# A helical minibinder against a Kingella L7/L12 domain protein

An arginine stood at the middle of the site, with a largely nonpolar helix to one side and a patch of aliphatic side chains, rimmed by charges, to the other. It belonged to the target, a ribosomal protein L7/L12 C-terminal domain-containing protein from Kingella. All structures and binding changes described here were computed, not measured.

Target sequence: MWKFLWLVLVIAAWLAWLRNNSMSSARFLYESVKSNPKTHEWLRQNVSGNRINDLVAIRQRFGLSLRYAKELLDEFQARR

Starting minibinder, 80 residues: SLPKKIIKVIKELVDLISLLMDLLQEFKNAIKDLKKDPSKKNEEDVEETYTDIKNTIKSIINKFSEFVDLVKAFEAELNN

Here is the predicted structure of the unmutated complex.
């Protein structure tokens, strides 16, 4: 049991590292996401108020780096 | 089904670990920025990032516990 659980954790960490290397930090992508009116609608439907879950959801949905995902979330919550 | 639930939890763990890796890098950079410029903004950035790291670790621990419970349930199913 324990060896299997450790193996899964190691594989998850390796996959997370690969995912981070593929995520975009391009300002062009962020500006395109921000300018799309459907982005605001998606945020209204999917932002839960739990900061960690919301950041995960934004990064998964748009492929944004952490910095741009935080900026998008903060701007959405400030405008309401 | 249990196999689908287990796969979903693994994907969620990958997402959370990916976020933690980015938060740790951001925390390192925030501390570096605070040392160069001890401003209120930089102090707030360090505190916010630390809080995000703490909450992400809690989410990972909780999700890993969920994973362990699902694996135990699946093993019980196979032994019947």
């Amino acid at each position: 049991m324990w060896k299997f659980l450790w193996l899964v954790l190691v594989i998850a960490a390796w996959l997370a590292w690969l995912r981070n290397n593929s995520m975009s930090s391009a300002r062009f992508l962020y500006e395109s996401v921000k300018s799309n009116p459907k982005t605001h609608e998606w945020l209204r439907q999917n932002v839960s108020g739990n900061r960690i879950n919301d950041l995960v959801a934004i990064r998964q949905r748009f492929g944004l780096s952490l910095r741009y995902a935080k900026e998008l979330l903060d701007e959405f919550q400030a405008r309401r | 089904s249990l196999p689908k639930k287990i796969i979903k939890v693994i994907k969620e763990l990958v997402d959370l670990i990916s976020l933690l890796m980015d938060l740790l890098q951001e925390f390192k950079n925030a501390i570096k920025d605070l040392k160069k410029d001890p401003s209120k903004k930089n102090e707030e950035d360090v505190e916010e990032t630390y809080t995000d790291i703490k909450n992400t670790i809690k989410s990972i621990i909780n999700k890993f516990s969920e994973f362990v419970d699902l694996v135990k349930a699946f093993e019980a199913e196979l032994n019947n």

That arginine, target Arg59, met Ser18, Leu19 and Asp22 of the binder's first helix, which ran across the target from Val8 and Ala16 to Leu66 and Lys70. The binder's second helix reached target Arg51 and Ile52 at one end, and Met1, Phe4 and Leu5 at the other. Each variant carried mutations in the best binder so far, the incumbent, and was compared with it.

## The first helix and the target's N-terminal stretch

The Ser18Asp and Leu19Tyr variant showed a large loss in predicted binding relative to the starting design. Binder Ser18 had hydrogen-bonded to target Asn20 and Arg59, while Leu19 lay against target Leu55, Val56 and Arg59. The variant could not be placed reliably. A carboxylate or a bulky ring may have fitted poorly here, but their effects could not be separated.

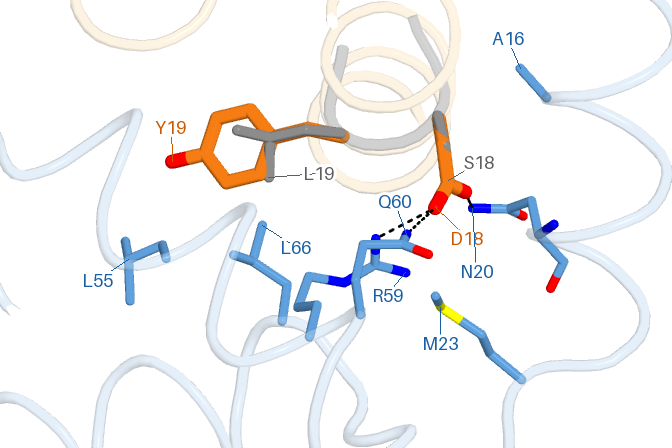
Ser18Asp and Leu19Tyr, with old side chains in gray, new ones in orange, and target residues including Asn20, Leu55 and Arg59 in blue. Here and below, any dashes link polar atoms that lie close in one sampled model; the text counts only contacts that most of the models share.

The Ile10Trp variant was predicted to be about as good a binder as the incumbent and was not kept. Isoleucine had touched only target Val8, whereas the indole also covered Ile11, Ala12 and Leu15. The second helix meanwhile lost contacts with target Met1 and Leu5, perhaps cancelling the benefit.

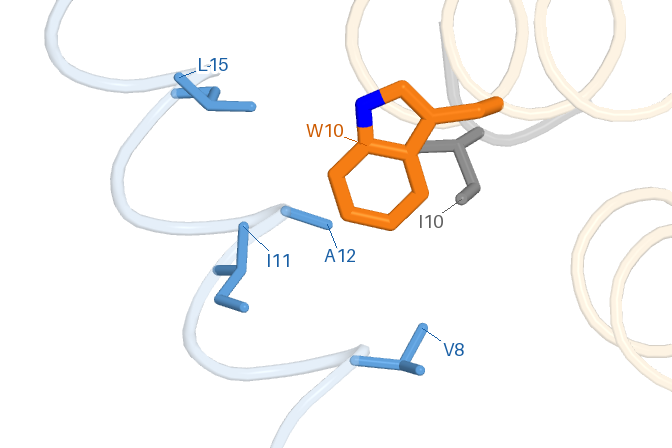
Ile10Trp with target Val8, Ile11, Ala12 and Leu15.

For Ile17Ser, Ser18Lys and Glu48Ala together, the computed change in binding was a steep decrease, with no dependable placement. Binder Ile17 had covered target Ala12 and Ala16, and Glu48 had formed salt bridges with target Arg51 and Lys70. Losing either role could have hurt, as could putting lysine beside the positive charge of target Arg59.

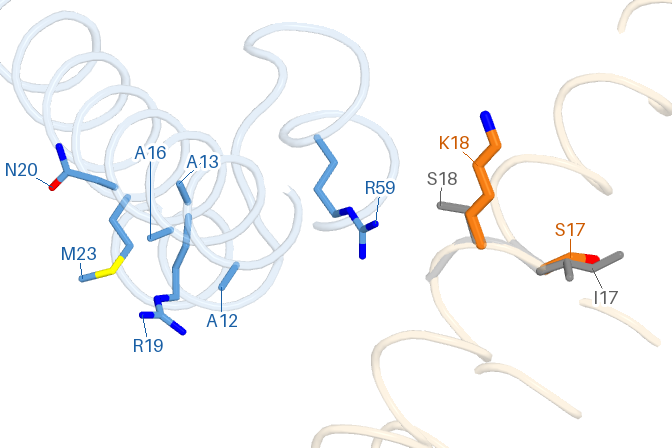
Ile17Ser and Ser18Lys with target Ala12, Ala16, Asn20 and Arg59.

Following Val71Ile and Glu75Gln, the modelled complex showed essentially unchanged binding, and the starting design stayed. Isoleucine lay against target Met1 and Phe4 as valine had, while glutamine only grazed Met1, where glutamate had rested. This end seemed tolerant of conservative changes.

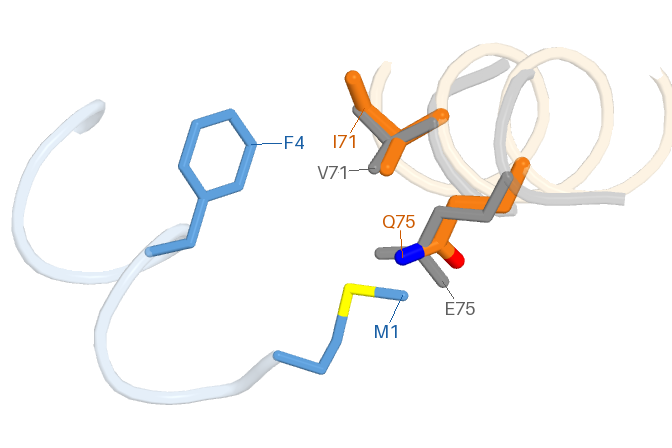
Val71Ile and Glu75Gln with target Met1 and Phe4.

## Around target Arg59 and Leu66

Asp22Ala raised predicted binding and became the incumbent. The aspartate had made a salt bridge to target Arg59 and a hydrogen bond to Asn20. Alanine kept only the contact with target Leu66, and binder Ser18 also lost its hydrogen bonds to Asn20. One reading is that stripping water from a carboxylate beside a leucine had cost more than those polar bonds repaid.

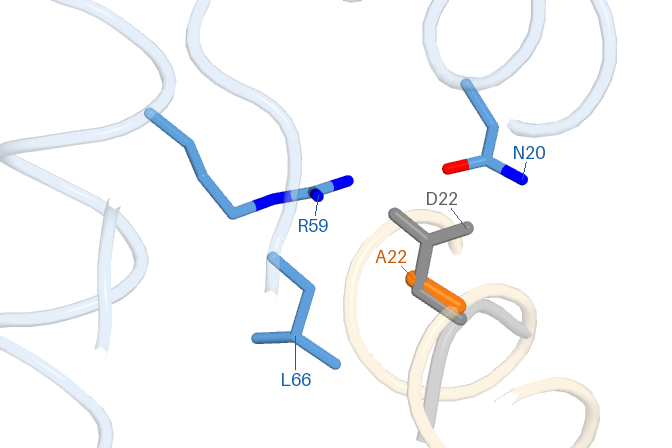
Asp22Ala with target Asn20, Arg59 and Leu66.

The effect of Leu23Gln on modelled binding was strongly negative. Leucine had leaned on target Leu66, but glutamine found no lasting partner, and distant binder Val71 lost target Met1. As the only mutation, it suggested that position 23 needed a hydrophobic side chain.

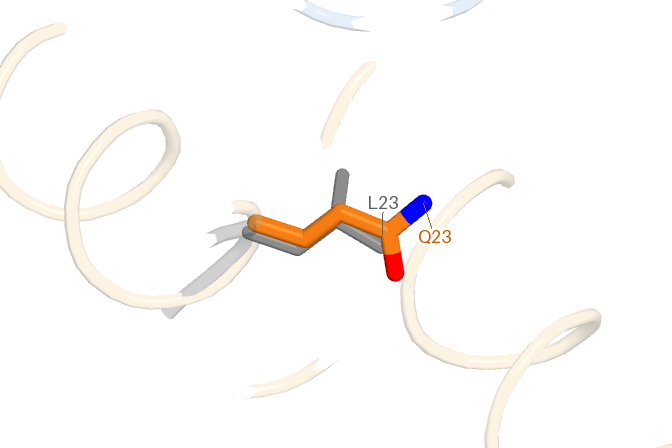
Leu23Gln, with the old binder laid onto the new pose and no target residue near enough to draw.

With Asp15Glu and Leu23Arg, the prediction was a large loss of binding relative to the incumbent, and the placement was uncertain. Binder Asp15 had paired with target Arg19 and touched Val56. Glutamate preserved that charge, so arginine in place of the leucine facing target Leu66 was the likelier cause, though it was not tested alone.

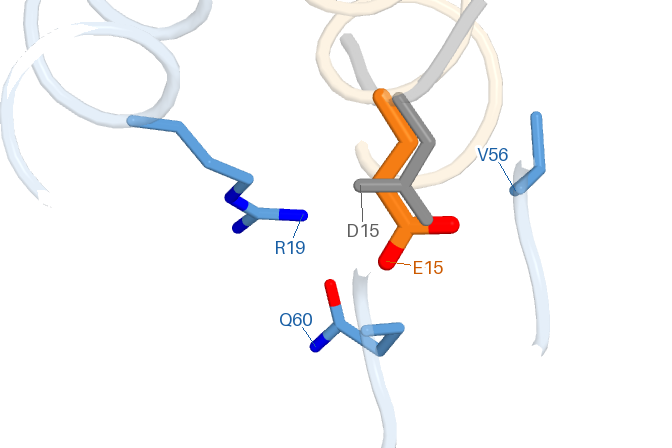
Asp15Glu, laid onto the earlier design's pose, with target Arg19, Val56 and Gln60.

The Leu23Phe variant was expected to bind about as well as the incumbent and was not retained. The ring kept target Leu66 and reached Ile52 and Leu55, while binder Glu48 lost its salt bridge to target Lys70. Nonpolar character apparently mattered more here than extra size.

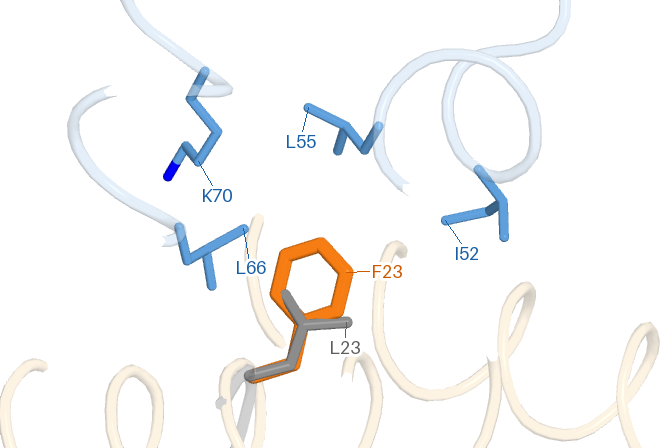
Leu23Phe with target Ile52, Leu55, Leu66 and Lys70.

## The rim at target Lys70 and Ile52

For Met21Ile with Glu26Asp, the computed change in binding was negligible, so the incumbent stood. Isoleucine covered target Ala16 and Trp17 as methionine had, and the shorter aspartate kept target Leu66 and the Lys70 salt bridge, though it no longer lay along that lysine. Binder Ser18 gained a hydrogen bond to the target Asn20 backbone and Asp52 reached target Ile52, but binder Glu48 lost its pairing with Lys70.

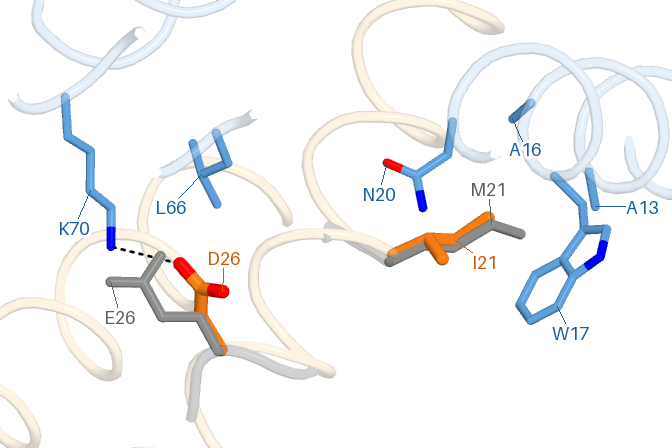
Met21Ile and Glu26Asp with target Ala16, Trp17, Leu66 and Lys70.

Following Asp15Gly, Glu26Asp and Ser59Lys, the complex showed improved predicted binding, and all three were carried forward. Glycine gave up the salt bridge to target Arg19, while binder Lys59 settled against target Ile52, which serine had only brushed. Binder Asp26, Glu48 and Asp52 behaved as in the preceding variant. That comparison hinted at position 15 or 59 as the source of the gain, without isolating either.

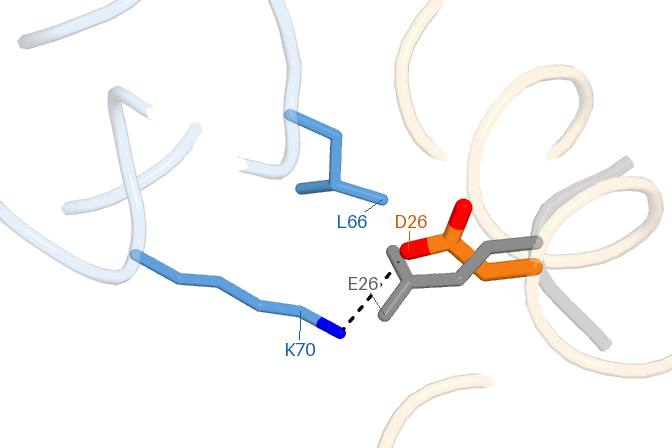
Glu26Asp with target Leu66 and Lys70.

Asp33Ala kept modelled binding steady and was not adopted. Neither side chain made a persistent contact with the target. Binder Lys59 picked up target Asn53, to no evident advantage.

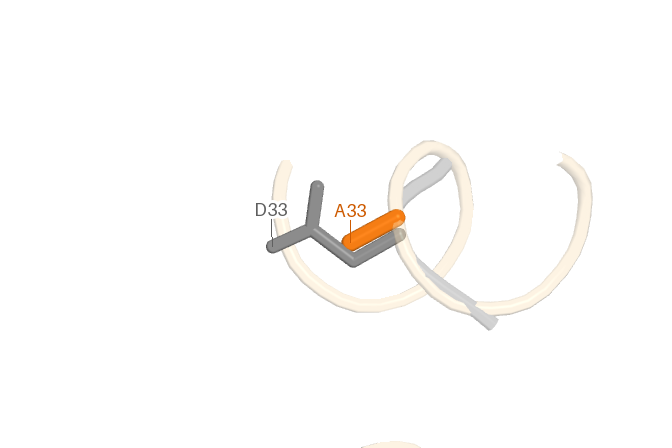
Asp33Ala, with no target residue near enough to draw.

## The flanks and the far end of the second helix

The effect of Leu23Ile, Asn55Phe and Glu75Pro on predicted binding was negative. Binder positions 23 and 55 kept their respective target partners, Leu66 and Ile52, and Ser18 gained a hydrogen bond to the target Asn20 backbone. However, proline scarcely reached target Met1, and binder Lys72 lost its own contact there. Proline may have disturbed the helix end, although the other new shapes could also have contributed.

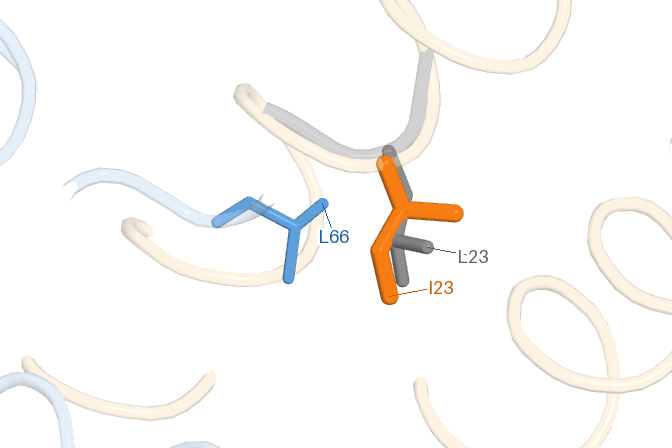
Leu23Ile with target Leu66.

With Lys11Gly and Leu24Pro, the result was a gain in computed binding, and this variant became the incumbent. Binder Lys11 had only skimmed target Arg19, and neither glycine nor either residue at position 24 held a contact. Binder Ser18, however, now touched target Arg19, hydrogen-bonded to the Asn20 backbone and bonded to Arg59 through its own backbone. Glycine and proline usually destabilize helices, so a small adjustment of the first helix was plausible, but contacts at the mutated positions did not explain the gain.

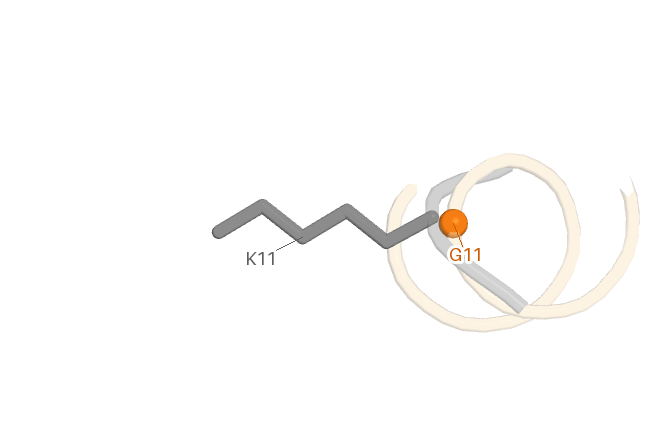
Lys11Gly, with no target residue within drawing distance.

The Phe67Met and Glu75Arg variant was modelled as roughly equal to the incumbent and was set aside. Methionine kept target Val8 but lost Leu5, and arginine rested on target Met1 as glutamate had. The tolerated reversal suggested that charge mattered little at position 75.

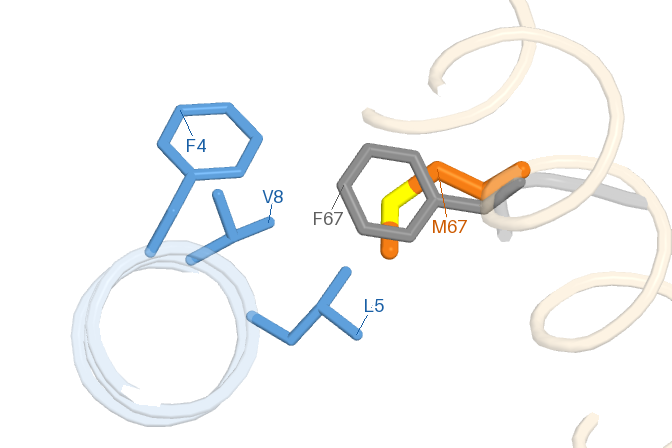
Phe67Met with target Phe4, Leu5 and Val8.

## The target's alanine face and Arg51

For Val14Ile, Glu48Arg and Thr56Asn, the predicted change was a large decrease in binding, without a trustworthy bound arrangement. Binder Val14 had nestled among target Ala12, Leu15 and Ala16, Glu48 had paired with target Arg51, and Thr56 had hardly met target Ile52. Crowding at the alanines and repulsion between arginines were both possible causes.

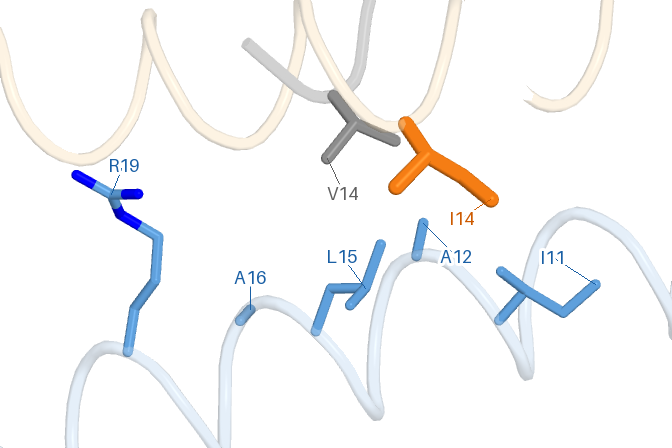
Val14Ile with target Ala12, Leu15 and Ala16.

Following Val14Ile, Asp26Leu and Asp52Phe, modelled binding was severely impaired, and the binder again lacked a reliable placement. The mutations removed the acids that had paired with target Lys70 and Arg51. Val14Ile was shared with the preceding variant, but so was the loss of a partner for Arg51, leaving the cause unresolved.

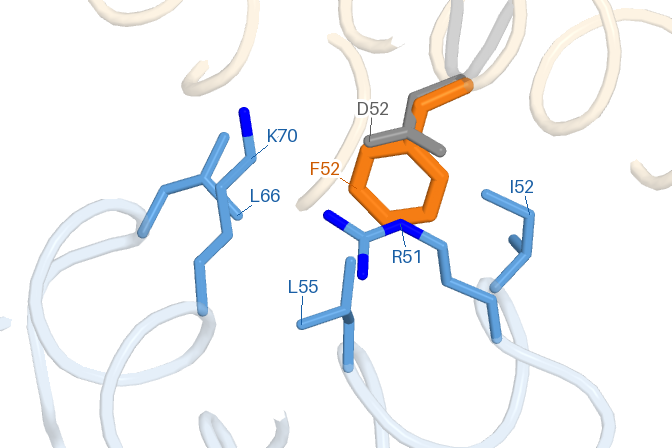
Asp52Phe, laid onto the earlier design's pose, with target Arg51, Ile52, Leu55 and Lys70.

Together, Ile7Leu, Gly15Ser and Met21Arg sharply lowered predicted binding and left the complex poorly defined. Binder Ile7 and Gly15 had made little or no contact, whereas Met21 had covered target Ala16, Trp17 and Asn20. A charge on that mostly nonpolar surface was the natural suspect, though an unproven one.

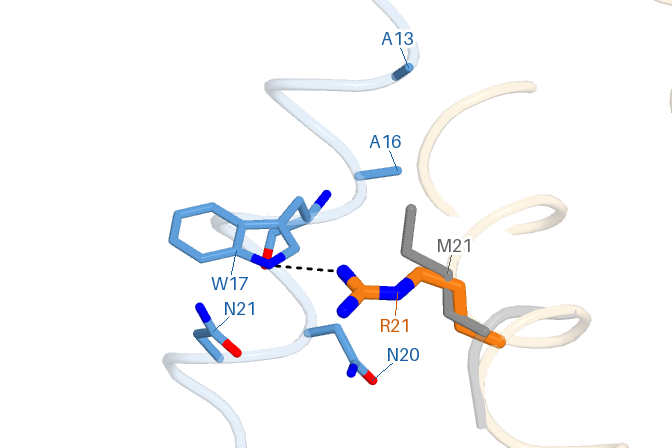
Met21Arg with target Ala13, Ala16, Trp17 and Asn20.

## The interface as a whole

The best design carried Lys11Gly, Asp15Gly, Asp22Ala, Leu24Pro, Glu26Asp and Ser59Lys. It was predicted to bind far better than the start, through a confidently modelled interface.

Final sequence: SLPKKIIKVIGELVGLISLLMALPQDFKNAIKDLKKDPSKKNEEDVEETYTDIKNTIKKIINKFSEFVDLVKAFEAELNN

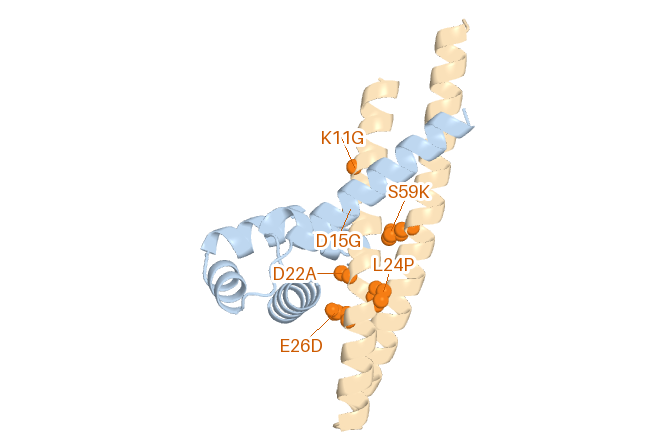
The final complex, with the target in pale blue, the binder in pale orange and side chains that differ from the start as orange spheres.

The predictions favored a nonpolar face on the binder's first helix: Val14, Ile17 and Met21 around target Ala16, and Leu19, Ala22 and Leu23 around target Leu66. Within that face, small, polar Ser18 bonded to target Asn20 and Arg59. At the rim, the favored design kept an acid at position 26 for target Lys70, acids at 48 and 52 for target Arg51, and Lys59 against target Ile52 and Asn50. Binder positions 10, 67 and 71 accepted other hydrophobic side chains.

The clearest predicted preferences, from single mutations, were alanine over aspartate at 22 and leucine or phenylalanine over glutamine at 23. Combined mutations argued more tentatively for avoiding charge at 18, 21 or 23, added bulk at 14 or 19, and removal of the acids facing target Arg51 and Lys70.